# Shaping a nanobody against a colicin immunity protein

The only tryptophan in this colicin immunity protein from Enterobacterales sits on a helix, within a largely helical site that mixes greasy and acidic side chains. The binder is a 116-residue nanobody.

Target sequence: MSIYLKDYIDSFIEKKITADEFADSYMSKWKCERDGNLLEKDEDHLSELLSSTFCLADMYNPDDDREEYELNEDQLRDGINKLVLDYLTKK

Starting nanobody: QVQLVESGGGLVRTGGSLRLSCAASGSSIRFVLSKWYRQAPGLQREWIATIMGYGIKFYASSVEGRFTGSRENEETVYLYLNNLEPEDTAVYYCEVMGHRDFEAYWGQGTQVTVSS

Predicted structure:
Amino acid sequence: MSIYLKDYIDSFIEKKITADEFADSYMSKWKCERDGNLLEKDEDHLSELLSSTFCLADMYNPDDDREEYELNEDQLRDGINKLVLDYLTKK
Amino acid sequence: QVQLVESGGGLVRTGGSLRLSCAASGSSIRFVLSKWYRQAPGLQREWIATIMGYGIKFYASSVEGRFTGSRENEETVYLYLNNLEPEDTAVYYCEVMGHRDFEAYWGQGTQVTVSS
Repeated sequence: MSIYLKDYIDSFIEKKITADEFADSYMSKWKCERDGNLLEKDEDHLSELLSSTFCLADMYNPDDDREEYELNEDQLRDGINKLVLDYLTKK
Repeated sequence: QVQLVESGGGLVRTGGSLRLSCAASGSSIRFVLSKWYRQAPGLQREWIATIMGYGIKFYASSVEGRFTGSRENEETVYLYLNNLEPEDTAVYYCEVMGHRDFEAYWGQGTQVTVSS
């Protein structure tokens, strides 16, 4: 189903990829699955995890011009860790 | 057709509190994310809070510690405004992102006026 997105999130949580790499690649992969109508087939808990992760990645800005409503790496990582924890405890 | 409605604004004295709410009317919509903004006369609109599920919340430094957002359910968001000051006077707006369509929806705003 959307196993690639979940696996990619796990790689980021395990610190195997950087926040810059994750945010760009995750959003691109997410859009490909949306356009292929794959996201609509995920069960509710996984769908919530994947869509919420997109929102956090979309707010990520690694640069010095980051606005207050944007996230730095620590905030992005903390948010995604919490999403994953909540996903695992509801399964 | 989804429309957002903000409510809960009003006139309060310095140090007072209000609870703003934002809910969809018409069709049911599940929120993945909601944001609160405010705009005082003659100023640019200012982001003040982002509220997601699972207790994920972000606040502007100007309101952190005084304002608290919560997601009551997937269709309703609250913003609790505490220890209000005259500089908090503004129209407060809610923006939400739909879970399935990823479209942004805006409310029309609710006025908050804080008197000295």

Every structure here, and every gain, loss or tie, is computed rather than measured. Numbering runs sequentially along each chain, not by an antibody scheme. Substitutions are always in the nanobody, and each mutant is built on and compared with the current lead, initially the starting design.

## 1. Val32Phe and Arg100Lys

Val32 in CDR1 rests against target Ser51, Ser52 and Cys55, while Arg100 in CDR3 forms a salt bridge with target Asp44. Does this pair reduce predicted affinity?

Yes, sharply, and no reliable bound structure emerges. Phenylalanine may crowd the helix, or lysine may replace arginine poorly; the effects cannot be separated.

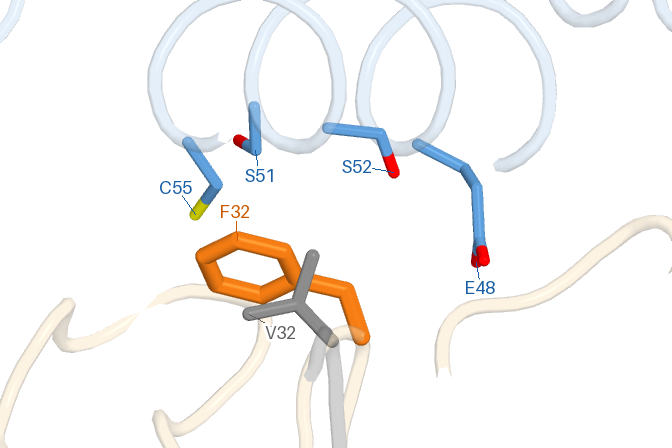
Val32Phe near target Glu48, Ser51, Ser52 and Cys55, with the old side chain gray, the new one orange and target residues blue. These views use one predicted model apiece and draw its polar contacts as dashes; the text counts only contacts that most of the models share.

## 2. Phe58Gly

Phe58 in CDR2 lies against target Leu56 and Leu71. Is glycine likely to make the binder stickier?

No, it is likely far less sticky, and the model cannot place it confidently. Removing the ring probably leaves both leucines without their hydrophobic partner.

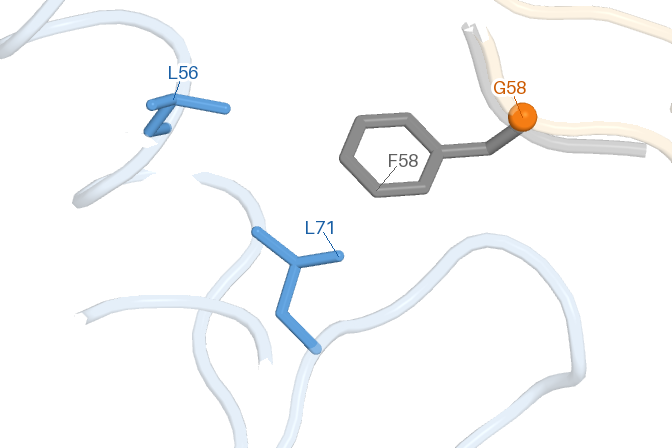
Phe58Gly beside target Leu56 and Leu71.

## 3. Asp101Asn

Asp101 in CDR3 makes no consistent target contact. If you are considering ordering this mutant, should you expect better or worse binding?

Better: predicted binding improves. The backbone of Asn101 hydrogen-bonds to target Arg34, and neighbouring Arg100 reaches target Glu40. Shedding a negative charge plausibly suits this acidic surface. This mutant becomes the current lead.

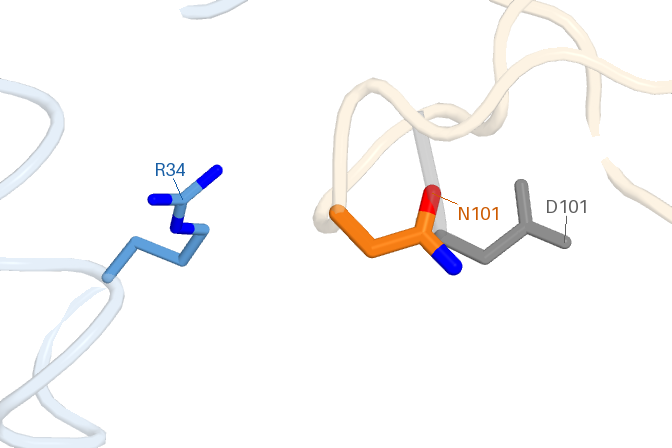
Asp101Asn beside target Arg34.

## 4. Tyr54Leu and Tyr59Arg

In CDR2, Tyr54 contacts target Glu48, Leu83, Asp86 and Lys90, with a backbone hydrogen bond to Lys82; Tyr59 only grazes target Glu68. What is the verdict: tighter, looser or the same?

Much looser, by prediction. Leu54 keeps only target Leu83 and Asp86, and Arg59 still just brushes Glu68. Either substitution could be responsible, and neither is kept.

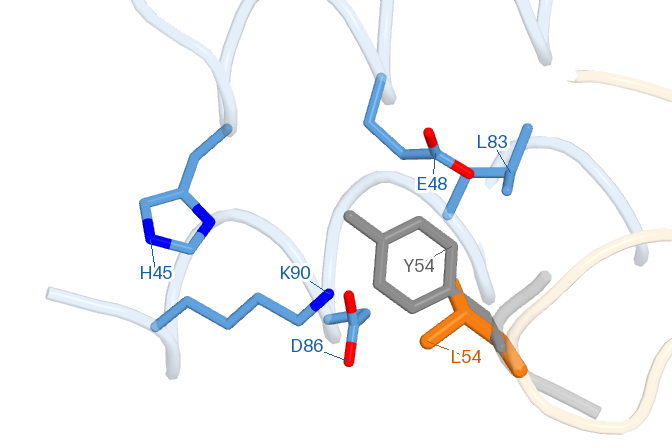
Tyr54Leu among target Glu48, Leu83, Asp86 and Lys90.

## 5. Phe102Arg

Phe102 in CDR3 sits against target Trp30, Phe54, Cys55 and Asp58. Does arginine reduce predicted affinity?

Yes, greatly. Arg102 retains only target Trp30 and Phe54, and the binder's Arg30 loses its salt bridge to target Glu48. A charged group probably fits badly in this greasy patch.

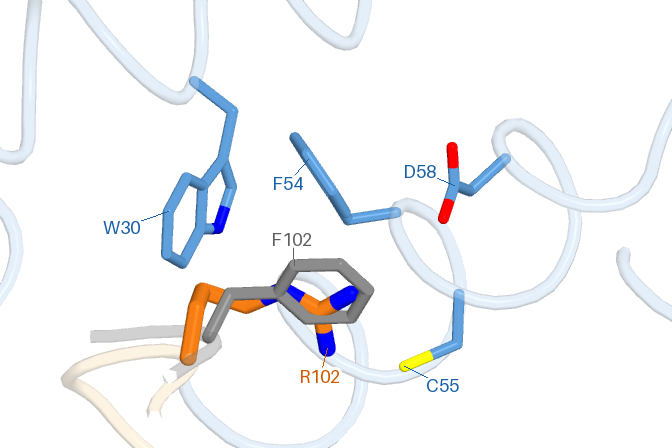
Phe102Arg with target Trp30, Phe54, Cys55 and Asp58.

## 6. Phe102Gln

Is glutamine, replacing the same ring against target Trp30, Phe54, Cys55 and Asp58, likely to make the binder stickier?

No, likely less sticky. Gln102 also holds only target Trp30 and Phe54, and Asn101 loses its bond to target Arg34. Even an uncharged polar group seems unwelcome, so phenylalanine stays.

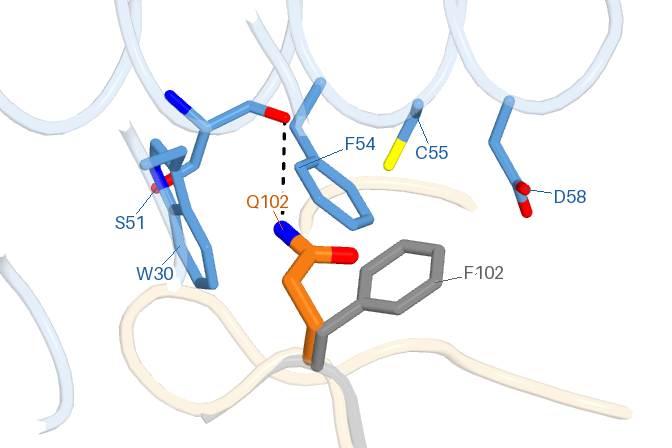
Phe102Gln with target Trp30, Phe54, Cys55 and Asp58.

## 7. Thr50Ala

In the current lead, Thr50 of CDR2 only skims target Met59. Would the alanine mutant bind better or worse?

Far worse, the prediction says, with no trustworthy complex. So light a contact does not explain this; threonine may help support the nanobody's own binding face.

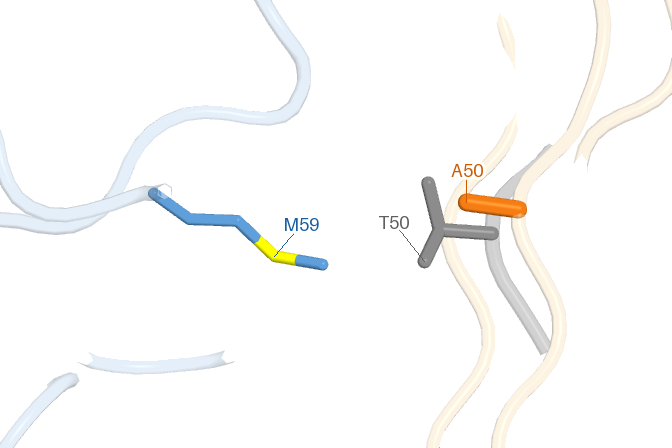
Thr50Ala beside target Met59.

## 8. His99Gly and Ala104Glu

In CDR3, His99 touches target Ser47 and hydrogen-bonds to Glu48 and, through its backbone, Ser51; Ala104 has no stable contact. Is binding tighter, looser or the same?

Predicted binding is far looser, and the model settles on no convincing arrangement. Added negative charge may be unwelcome near an acidic target, but this pair cannot establish the cause.

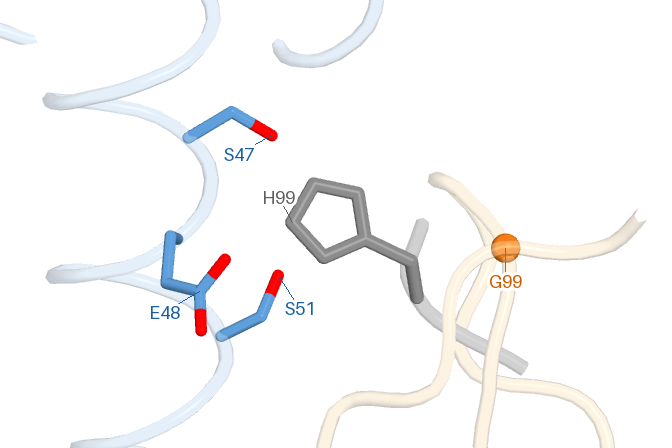
His99Gly near target Ser47, Glu48 and Ser51.

## 9. Arg30His and Tyr54Ala

Arg30 in CDR1 forms salt bridges with target Asp44 and Glu48. Tyr54 spans target Glu48, Leu83, Asp86 and Lys90, its backbone bonding to Lys82. Do these substitutions reduce predicted affinity?

No, they raise it. His30 hydrogen-bonds to target Glu48, Ala54 nestles against target Lys82, Leu83 and Asp86, and Ile56 regains contact with target Gly79. Smaller side chains may let the loops seat better, though neither substitution can take sole credit. Both enter the current lead.

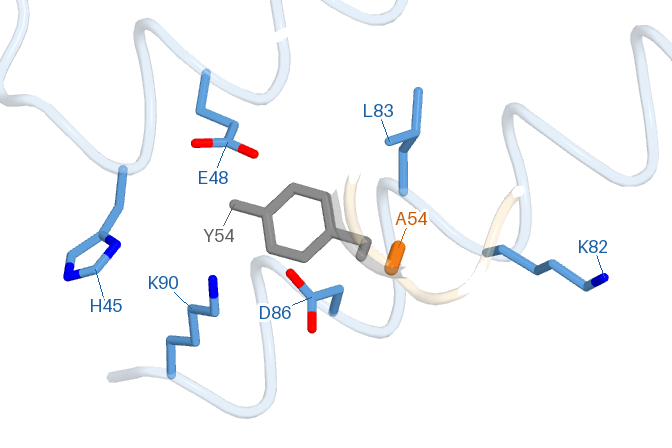
Tyr54Ala among target Glu48, Lys82, Leu83, Asp86 and Lys90.

## 10. Phe102Leu

Phe102 now touches just target Trp30 and Phe54. Is leucine likely to make the binder stickier?

Yes, likely stickier. Leu102 keeps both contacts and adds target Ser51 and Cys55. Unlike arginine and glutamine, it preserves the greasy character, and its branched shape apparently fits better than the ring. This mutant becomes the current lead.

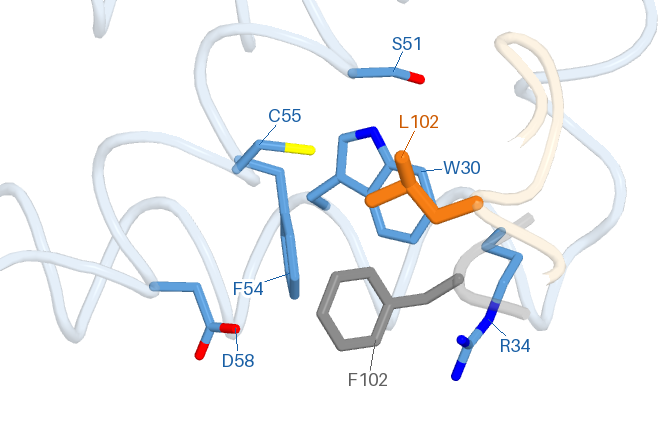
Phe102Leu with target Trp30, Ser51, Phe54 and Cys55.

## 11. Met52Leu and His99Leu

Met52 in CDR2 contacts target Ser52 and Leu56. His99 now touches target Asp44 and hydrogen-bonds to Ser47 and Ser51. If you ordered this mutant, should you expect better or worse binding?

Neither: it is predicted to bind about equally. Leu52 keeps the same partners, while Leu99 lies along target Asp44, Ser47 and Glu48 and retains the backbone bond to Ser51. Preserved contacts may explain the tie, and the current lead stands.

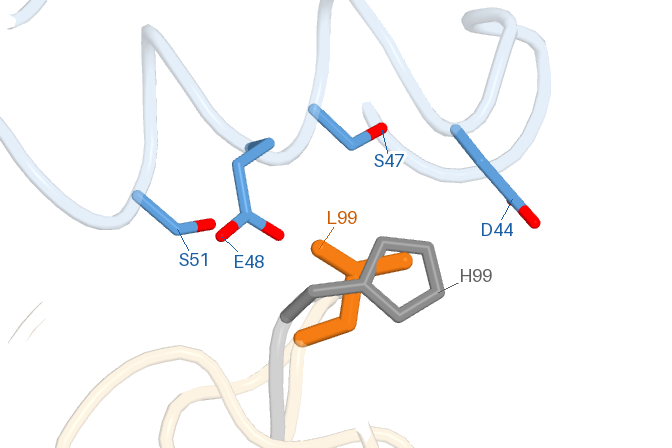
His99Leu with target Asp44, Ser47, Glu48 and Ser51.

## 12. Ile56Trp and His99Tyr

Ile56 in CDR2 fits against target Gly79, Lys82 and Leu83, while His99 engages target Asp44, Ser47 and Ser51. Is the verdict tighter, looser or the same?

Much looser, as computed. Trp56 leaves target Lys82 and Leu83 for Leu56 and Leu71, the partners of the binder's Phe58. Tyr99 hydrogen-bonds to target Asp44, but His30 loses its bond to target Glu48. The bulky tryptophan may disturb the fit, although it is not tested alone.

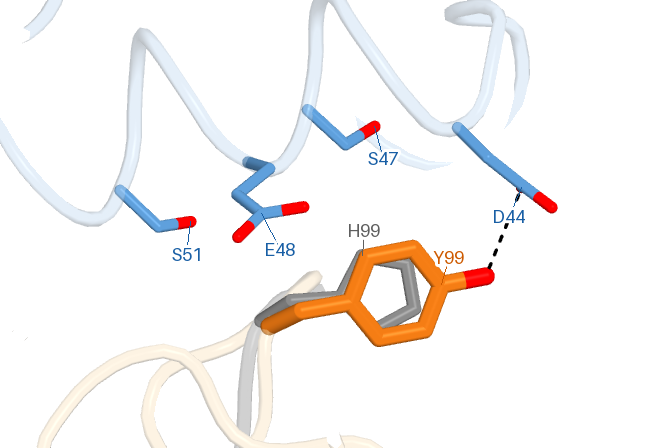
His99Tyr with target Asp44, Ser47, Glu48 and Ser51.

## 13. Leu33Thr

Leu33 in CDR1 rests on target Cys55. Does threonine reduce predicted affinity?

No, it leaves it about as is. Thr33 still reaches target Cys55, suggesting that a smaller side chain suffices. Leucine stays.

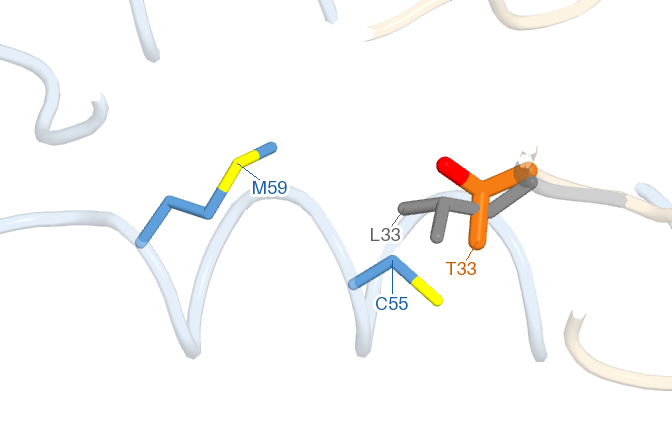
Leu33Thr near target Cys55 and Met59.

## 14. His99Leu

His99 touches target Asp44 and bonds to Ser47 and Ser51. Is leucine on its own likely to make the binder stickier?

No, binding is likely unchanged. Leu99 again keeps the backbone bond to target Ser51, and Arg100 picks up a hydrogen bond to target Ser47, perhaps compensating for histidine's. The substitution is not kept.

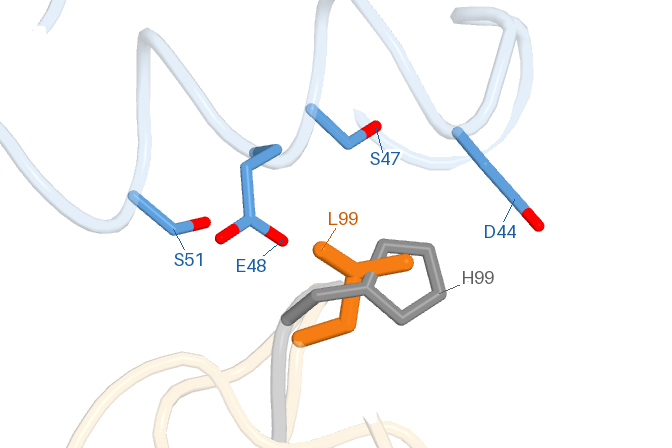
His99Leu with target Asp44, Ser47, Glu48 and Ser51.

## 15. Leu33Tyr and Met97Phe

Leu33 contacts target Cys55, which Met97 in CDR3 only brushes. Would this mutant bind better or worse?

Predicted binding drops steeply. Tyr33 still touches target Cys55, while Phe97 has no lasting contact. The contacts explain little, though two added rings could crowd the binder's loops.

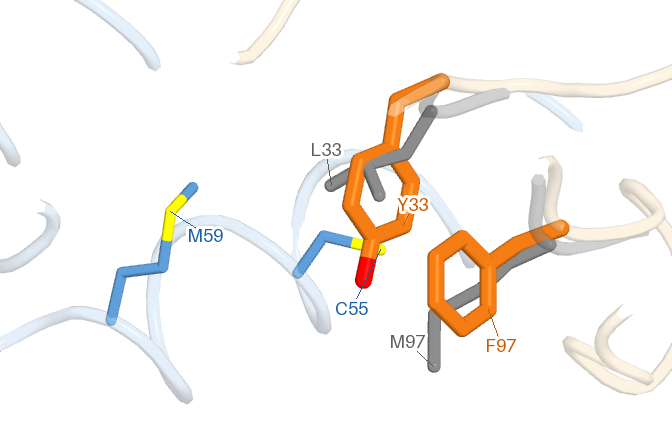
Leu33Tyr and Met97Phe near target Cys55 and Met59.

## 16. His99Gly

With glycine alone replacing the histidine that meets target Asp44, Ser47 and Ser51, is binding tighter, looser or the same?

About the same, by prediction, so histidine stays. Gly99 scarcely reaches target Ser51, but Arg100 now hydrogen-bonds to target Ser47 and Ser51, apparently filling in. This casts suspicion on Ala104Glu in mutant 8, although that mutant has a different parent.

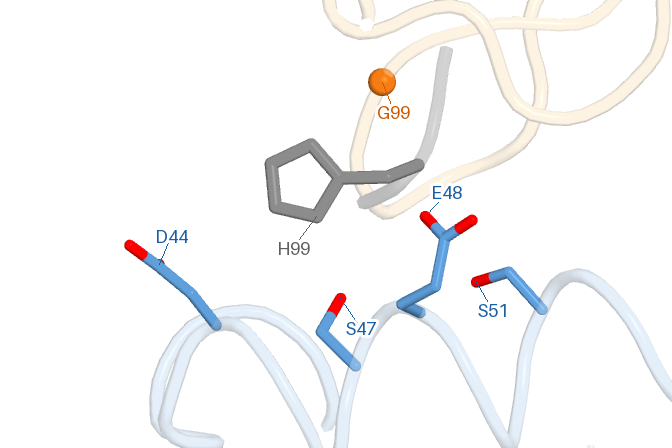
His99Gly near target Asp44, Ser47, Glu48 and Ser51.

## What this target wants

The best design is mutant 10, carrying Arg30His, Tyr54Ala, Asp101Asn and Phe102Leu. It is predicted to bind far better than the starting nanobody, with a confidently modelled interface.

Final nanobody: QVQLVESGGGLVRTGGSLRLSCAASGSSIHFVLSKWYRQAPGLQREWIATIMGAGIKFYASSVEGRFTGSRENEETVYLYLNNLEPEDTAVYYCEVMGHRNLEAYWGQGTQVTVSS

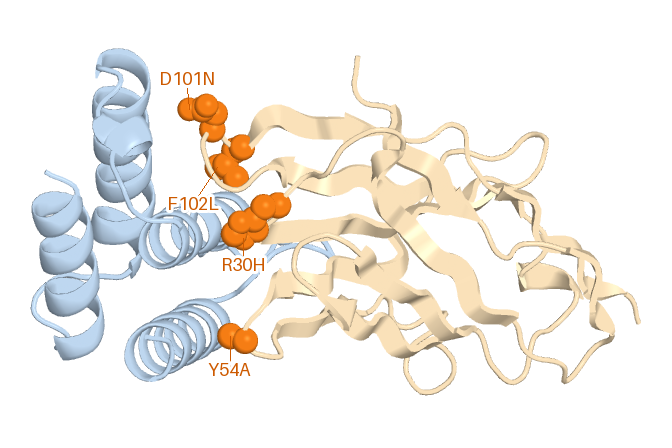
The final complex, with the target pale blue, the binder pale orange and side chains that differ from the start as orange spheres.

The predictions favor hydrophobic binder residues at two patches: leucine at 102 against target Trp30, Phe54 and Cys55, and Phe58 against target Leu56 and Leu71. They also favor keeping Thr50, neutral asparagine over aspartate at 101, and His30 paired with Ala54.

Arg100 and framework Arg71 meet target Asp44 and Glu48, while framework Trp47 and Ser61 hold the target's Glu68 loop, though none is tested alone. Binder position 99 tolerates leucine or glycine, and 33 tolerates threonine.

The predictions argue against polar or charged side chains at binder position 102 and against stripping 50 or 58. More tentatively, since these come only in pairs, they discourage aromatic rings at 32, 33, 56 and 97 and added negative charge in CDR3.